The target was tRNA (guanine-N(7)-)-methyltransferase.

Target sequence: MSSHPPIRSYVLRQGYFSNAQRHAYESLLPRYGIPLTEEPVDLDSIFGRTAPGILEIGSGMGETTAEIARQHPEKDFIAIEVHAPGIGSLLGQIEKHRLTNLRIIPHDAKLVLQQMFTSESLDGIHIFFPDPWPKARHHKRRLIQPDFVSLLCDRLKPGGYLHIATDWEDYATHILHVLRSEERFVNTAVDYAARPAYRPLTKFEQRGMKLGHTIRDIIFTRTA

Starting nanobody, numbered sequentially rather than by an antibody scheme: EVQLVESGGGLVQPGRSLTLSCAASGFTFSKYLMGWYRQAPGKQRELVAAITVLITNYADSVKGRFTISRDNAKNSIYLQMNSLRPEDTALYYCARILSVSGSGDSNVWGQGTQVTVSS

Computed backbone of the complex, before any changes:
Amino acid sequence: MSSHPPIRSYVLRQGYFSNAQRHAYESLLPRYGIPLTEEPVDLDSIFGRTAPGILEIGSGMGETTAEIARQHPEKDFIAIEVHAPGIGSLLGQIEKHRLTNLRIIPHDAKLVLQQMFTSESLDGIHIFFPDPWPKARHHKRRLIQPDFVSLLCDRLKPGGYLHIATDWEDYATHILHVLRSEERFVNTAVDYAARPAYRPLTKFEQRGMKLGHTIRDIIFTRTA
Amino acid sequence: EVQLVESGGGLVQPGRSLTLSCAASGFTFSKYLMGWYRQAPGKQRELVAAITVLITNYADSVKGRFTISRDNAKNSIYLQMNSLRPEDTALYYCARILSVSGSGDSNVWGQGTQVTVSS
């Protein structure tokens, strides 16, 4: 009979989400989700082709993630997200647009990168608007730290890229500092890159720009 | 053993176009950040454009006018320079980039090709 996974308890601890998001989470995650395993994923098998593999960490509500995948059918995307409403929203987008080049891993990014991806397996990694934790006492909660950056770099192919976007100036400075300390990384700009065409201008960004806020794109590449 | 050979420089009038080429040898071309730098008289060498397999980036002063491209089959990068201005006058260097900032001691440099924009 019903073999509903224990997703319900996980979802409830992650907070509230709409009935539509809940239905998407429960009905679509088995189709578009990748469970956490201690075996590396085979991207070619998952997507049925060989293509550039791009990982997004923290897809949020998924609008940007889905749009990038829709506009770039020549690339394969995996989104890592733990926020249940965000997962539900993104699953709905995948189904609505019938995206065949996007899958979701609903687990902790560090654990996923450690267990499910081998060295030099990814062509790109996106981290858009990571939580800035603006109070000094909370800076240890920031995602972008030396050990995590070293892990990200290891999982990229030589010539692959890491792209981080943030609207917090002090976090942008911290990100540059941490990325520059990784010997295998090279910045593709002196400091900040221009926004690449594949990263769409969001409504959040447009509002911030009208208020005089600056969005920083930071793009580093792994060298041989 | 690693070599970068630029070509395509010359004298052109303002508003005209020029295409620079750089042929690379002696390394696995696709694994490296490649780019173009320029050095005007009395100035420091500055990044103009950088390119990986999937990503391009440009200095603000050339964005919209210059386009970098790469052809991995020919181990080459190119710089299409449109709407040239007198301030684009410089010696242009091809580089295999390991450090965008600083002295560039870890980079591999070509000999350079002169671009002069003058009426």

All structures and binding effects described here were computed rather than measured, so however plausible, they remain predictions.

## Candidate 1: N57M

N57M seemed, in the prediction, to hurt binding badly compared with the starting design, which served as the first reference. Asn57, in the binder's CDR2 loop, had hydrogen-bonded to the backbone of target Thr188 and Ala194 and rested against Ala193. With methionine, no reliable binding pose emerged. Methionine lacks the amide that lets asparagine pair with an exposed backbone, which probably explained the loss.

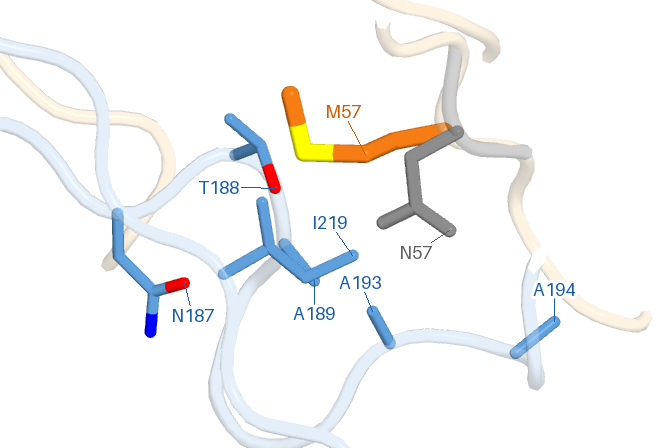
N57M superimposed on the reference pose, with the old side chain in gray, the new one in orange and target residues, including Thr188, Ala193 and Ala194, in blue. The close-ups each come from a single predicted structure, whose polar contacts are dashed; the description keeps to bonds found in a majority of the models.

## Candidate 2: I97L

What I97L produced was far weaker predicted binding. Ile97, in the binder's CDR3, had only grazed target Val186, yet the leucine variant could not be placed on the target with confidence. So faint a contact did not explain the result, although moving the side chain's branch point may have disturbed the loop's shape.

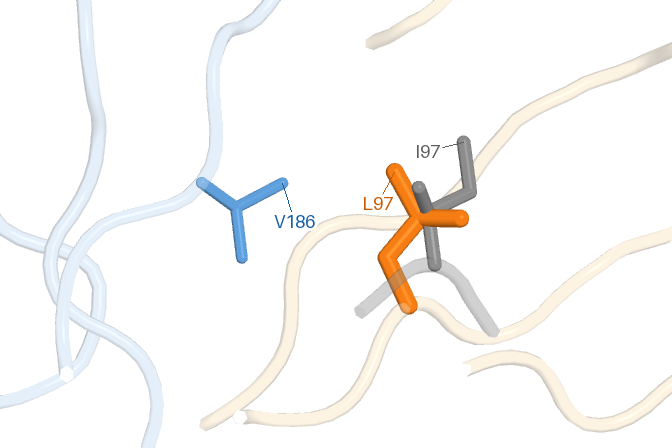
I97L superimposed on the reference pose, beside target Val186.

## Candidate 3: S99L

According to the structural model, S99L sharply decreased binding. Ser99 of CDR3 had also just brushed target Val186, and the variant had no dependable pose. Little direct contact was at stake, so a bulky, nonpolar leucine may simply have suited the loop less well than a small, polar serine.

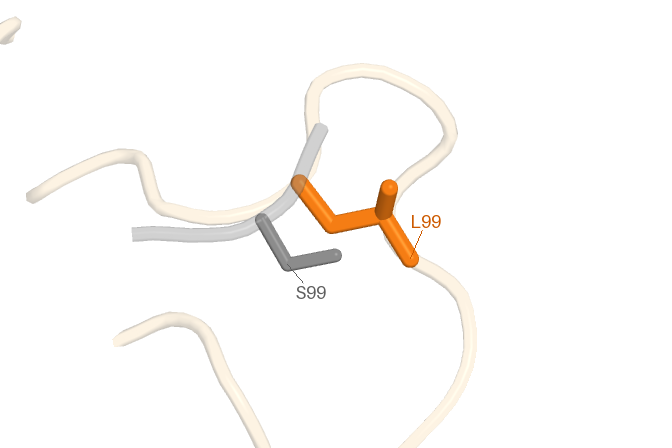
S99L, with no target residue near enough to be drawn.

## Candidate 4: K31L

Carrying K31L, the binder was expected to attach much less firmly. Lys31, in CDR1, had lain against target Pro158, whereas leucine left the binding arrangement uncertain. Leucine can offer hydrocarbon to a proline ring just as lysine's stem does, so the missing polar tip or the branched shape was a likelier cause.

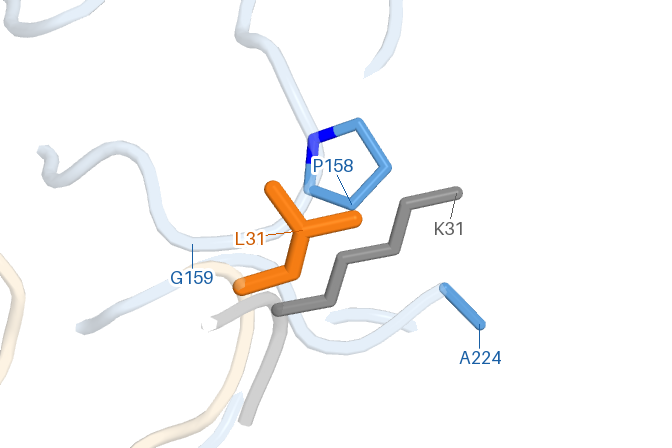
K31L with target Pro158, Gly159 and Ala224.

## Candidate 5: L54H and N57V

The modelled interaction between the target and the variant with L54H and N57V suffered greatly. In CDR2, Leu54 had nestled against target Pro52, Asp123 and Tyr161, while Asn57 had bonded to the backbone of Thr188 and Ala194. No convincing pose remained. Histidine made a packing residue more polar and valine removed a hydrogen-bonding group, but their effects could not be separated.

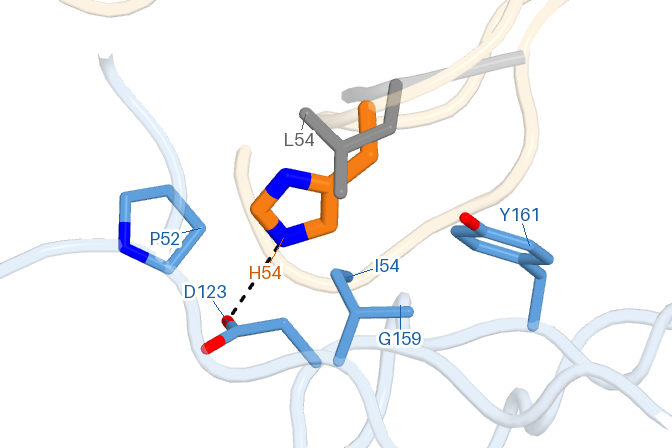
L54H with target Pro52, Ile54, Asp123, Gly159 and Tyr161.

## Candidate 6: T52R

For the T52R variant, the predicted strength of binding shrank drastically. Thr52 of CDR2 had sat against Thr221, on a strand of the target, and with arginine the complex was no longer well defined. A long, charged side chain probably did not fit where the two proteins came so close. The starting design remained the reference.

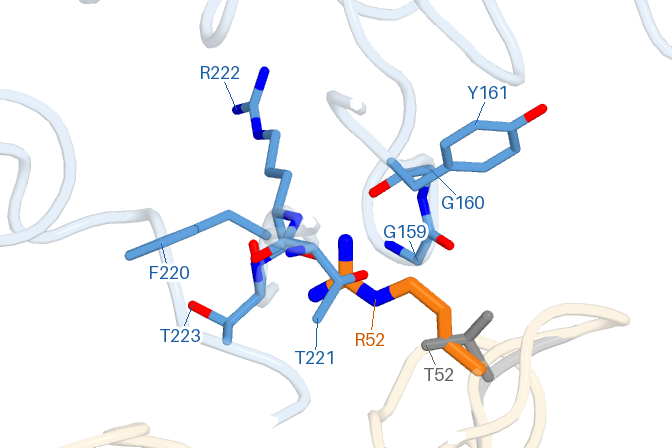
T52R superimposed on the reference pose, near target Tyr161, Thr221 and Arg222.

## Candidate 7: K31R

K31R appeared to help predicted binding. The binder's Arg31 leaned on target Pro158 as lysine had. Elsewhere, binder Leu33 lost its contact with target Thr221, and binder Asn57 lost its hydrogen bond to target Ala194, so the contacts did not account for the gain. Arginine kept the positive charge, and its flat guanidinium group may have suited this surface better. This candidate became the reference.

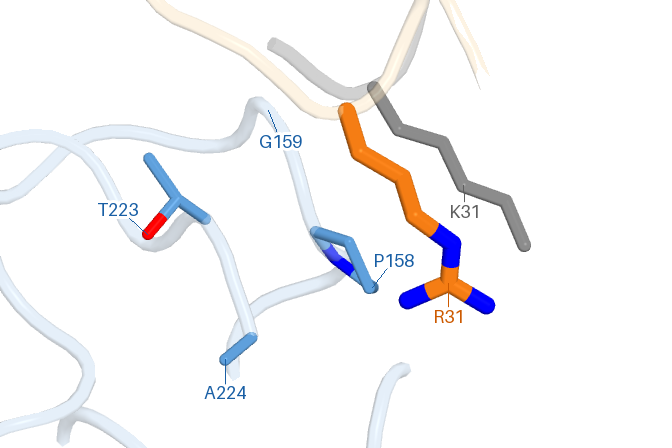
K31R with target Pro158, Gly159, Thr223 and Ala224.

## Candidate 8: L98R

What L98R brought was weaker computed binding. Leu98 of CDR3 had made only glancing contact with target Val186 and Thr223. Arginine packed against Val186 and hydrogen-bonded to the backbone of target Glu183 and Phe185, while binder Leu33 regained target Thr221.

Added contacts need not mean a better design. Here the cost of stripping water from a charged group and immobilizing a flexible side chain may have outweighed them. The mutation was dropped.

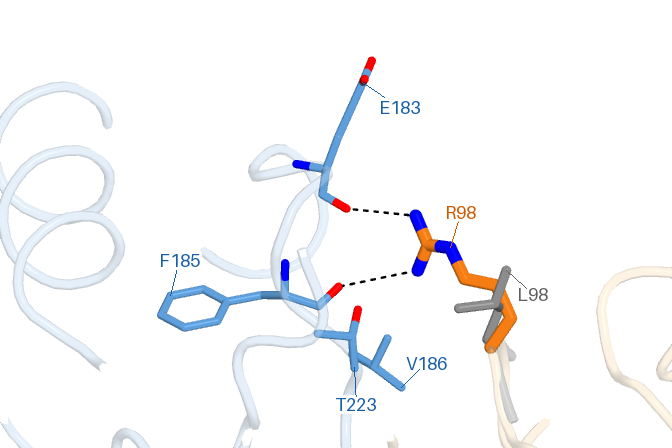
L98R with target Glu183, Phe185, Val186 and Thr223.

## Candidate 9: N57I

In the structural model, N57I greatly decreased binding. The binder's Asn57 had hydrogen-bonded to the backbone of target Thr188, whereas isoleucine merely rested against that residue. New contacts from binder Leu54 to target Pro52 and Asp123 did not compensate. As with methionine, the result suggested that this target loop called for a polar partner at binder position 57.

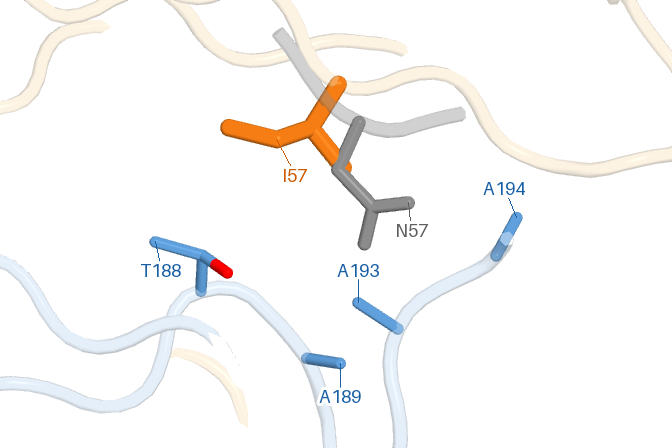
N57I with target Thr188, Ala189, Ala193 and Ala194.

## Candidate 10: L33Q

With L33Q, the binder was predicted to hold the target far less firmly. Leu33 of CDR1 had packed against target Thr188, and glutamine gave no trustworthy pose. A polar amide is costly to bury without hydrogen-bonding partners, and glutamine may also have filled the space poorly.

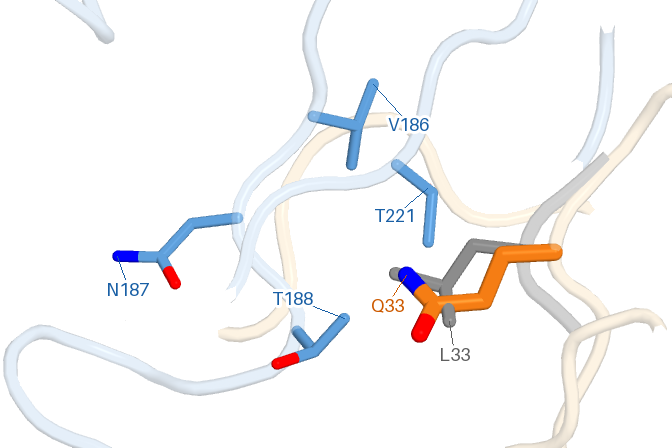
L33Q with target Val186, Asn187, Thr188 and Thr221.

## Candidate 11: R31T

The computed interaction between the target and the R31T variant was essentially unaffected. The binder's Thr31 kept the contact with target Pro158, and its backbone formed a hydrogen bond with that of target Gly159, against which binder Val53 now packed. Positive charge therefore seemed dispensable here, and the contrast with leucine pointed toward polarity as the useful property. The reference kept Arg31.

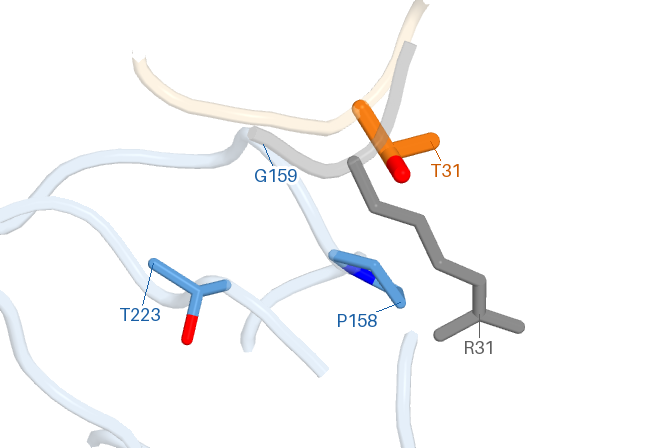
R31T with target Pro158, Gly159 and Thr223.

## Candidate 12: L54I

For the L54I variant, modelled binding strength fell steeply. Both leucine and isoleucine at this CDR2 position lay against target Tyr161, so the contacts offered no explanation. Isoleucine branches closer to the backbone, which may have strained the loop or spoiled the fit against the aromatic ring.

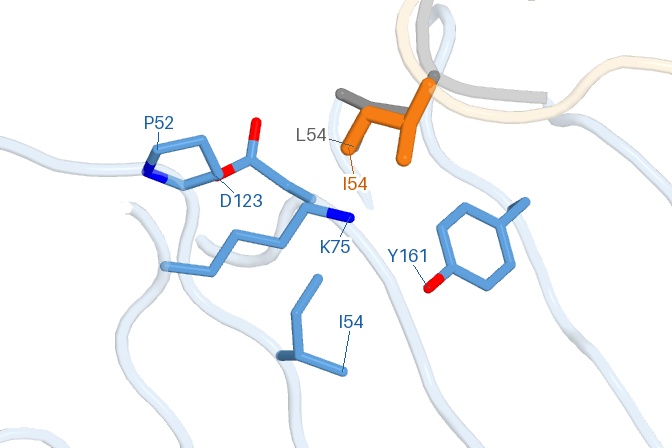
L54I with target Pro52, Ile54, Lys75, Asp123 and Tyr161.

## Candidate 13: I97L

I97L, this time alongside Arg31, seemed to do severe harm to predicted binding. The binder's Ile97 had again only skimmed target Val186, and leucine again left the pose unresolved. The same outcome in two backgrounds supported the idea that isoleucine helped to shape CDR3, though the contacts could not show this.

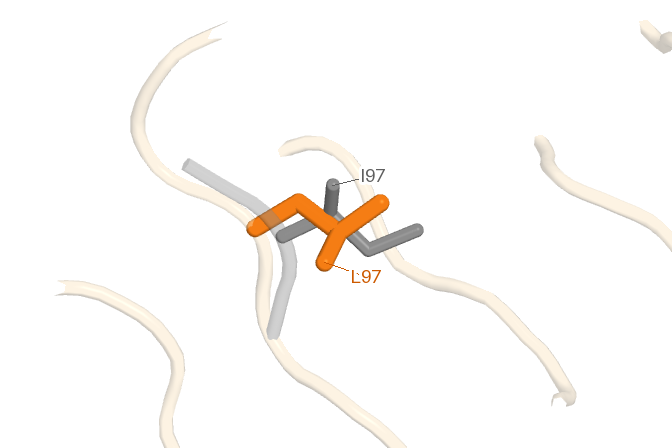
I97L superimposed on the reference pose, with no target residue near enough to be drawn.

## Candidate 14: L33I

What L33I yielded was much weaker binding in the model. The binder's Leu33 had rested on target Thr188, but its isomer gave no credible complex. Since both polar glutamine and nonpolar isoleucine fared badly, leucine's particular shape probably mattered beyond its hydrophobicity. The reference still carried only K31R.

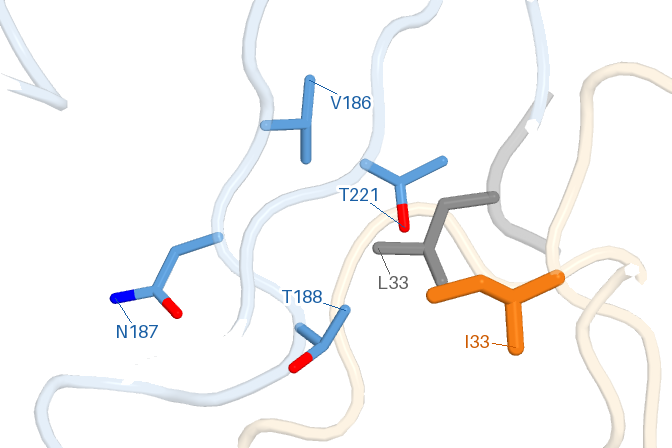
L33I with target Val186, Asn187, Thr188 and Thr221.

## Candidate 15: V100T

According to the structural model, V100T increased binding. Val100 of CDR3 had lain across target Thr188, Ala189 and Val190. Threonine stayed against Ala189 and hydrogen-bonded to the backbone of Asn187 and Ala189. Binder Leu33 also gained contacts with target Val186 and Thr221, and framework Leu47 reached target Ala189.

Threonine is nearly the same shape as valine, with a hydroxyl replacing a methyl, so it probably satisfied the target loop's backbone without needing more room. This candidate became the reference.

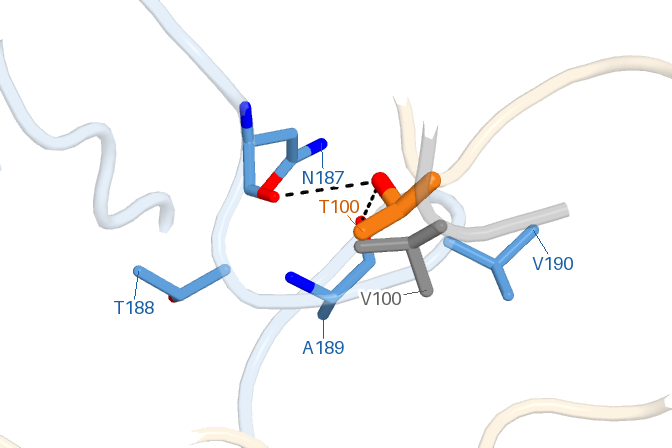
V100T with target Asn187, Thr188, Ala189 and Val190.

## Candidate 16: T52A and V53N

Carrying T52A and V53N in CDR2, the binder was expected to attach more firmly. Ala52 preserved threonine's contact with target Thr221, although binder Leu33 lost its own. Val53 had made no consistent contact, and Asn53 only lightly met target Pro158 and Gly159.

Alanine may have eased a close fit, or asparagine may have suited a partly exposed position, but neither mutation was tested alone. Both were carried into the new reference.

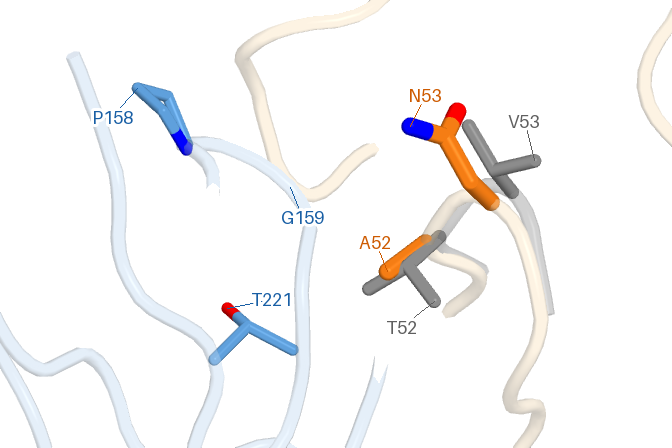
T52A and V53N with target Pro158, Gly159 and Thr221.

## Candidate 17: L33K and N53S

With L33K and N53S together, the predicted interaction suffered heavily. Binder Leu33 had packed against target Val186 and Thr188, and binder Asn53 had grazed target Pro158 and Gly159, but the variant could not be positioned reliably. Earlier results at position 33 made lysine the likelier cause, though serine could have contributed. Neither mutation was kept.

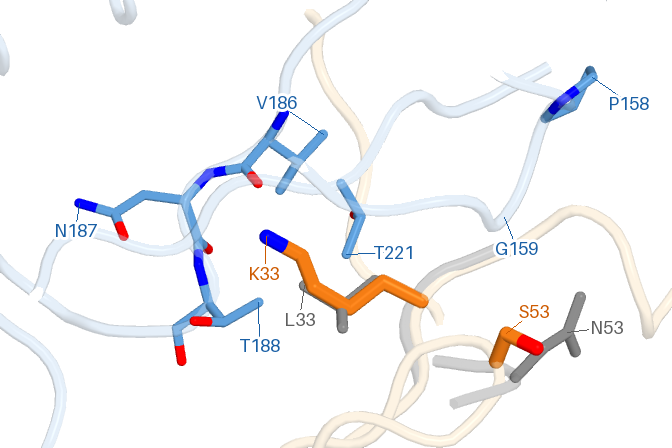
L33K and N53S superimposed on the reference pose, near target Pro158, Gly159, Val186 and Thr188.

## What the predictions favored

The best design was candidate 16, which combined K31R, T52A, V53N and V100T. Its predicted binding was far better than that of the starting design, and its interface was modelled with confidence.

Final sequence: EVQLVESGGGLVQPGRSLTLSCAASGFTFSRYLMGWYRQAPGKQRELVAAIANLITNYADSVKGRFTISRDNAKNSIYLQMNSLRPEDTALYYCARILSTSGSGDSNVWGQGTQVTVSS

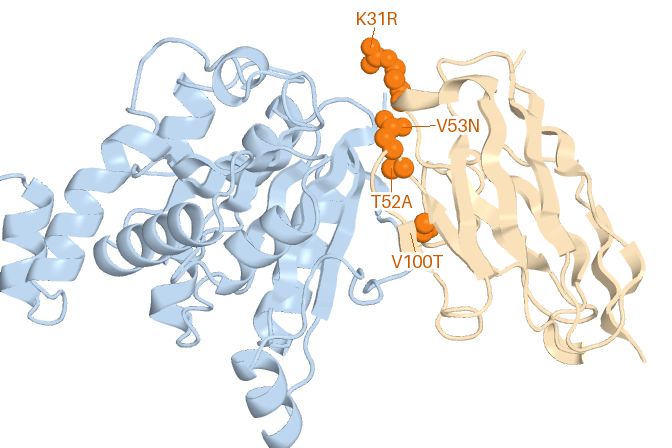
The whole final complex, with the target in pale blue, the binder in pale orange and the side chains changed from the start as orange spheres.

The predictions favored short, polar side chains facing the target backbone between Asn187 and Ala194. Binder Asn57 bonded to Thr188 and Ala194, and binder Thr100 to Asn187 and Ala189. Nonpolar packing accompanied these bonds: binder Leu33 met target Val186 and Thr188, Leu54 met target Pro52, Asp123 and Tyr161, and Ile55, which was never varied, met target Tyr161, Tyr198 and Ile219. Binder Leu98 rested on target Thr223, while framework Leu47 and Lys63 touched target Ala189 and Ala194, respectively.

The models also preferred a small residue at binder position 52, against target Thr221, with alanine doing best when paired with Asn53. At position 31, beside target Pro158, they preferred a polar residue such as arginine or threonine. They argued against nonpolar replacements for Asn57, arginine at 52 or 98, and leucine at 31 or 99. Even exchanges between leucine and isoleucine were strongly disfavored at 33, 54 and 97, where the original side-chain shapes appeared worth keeping.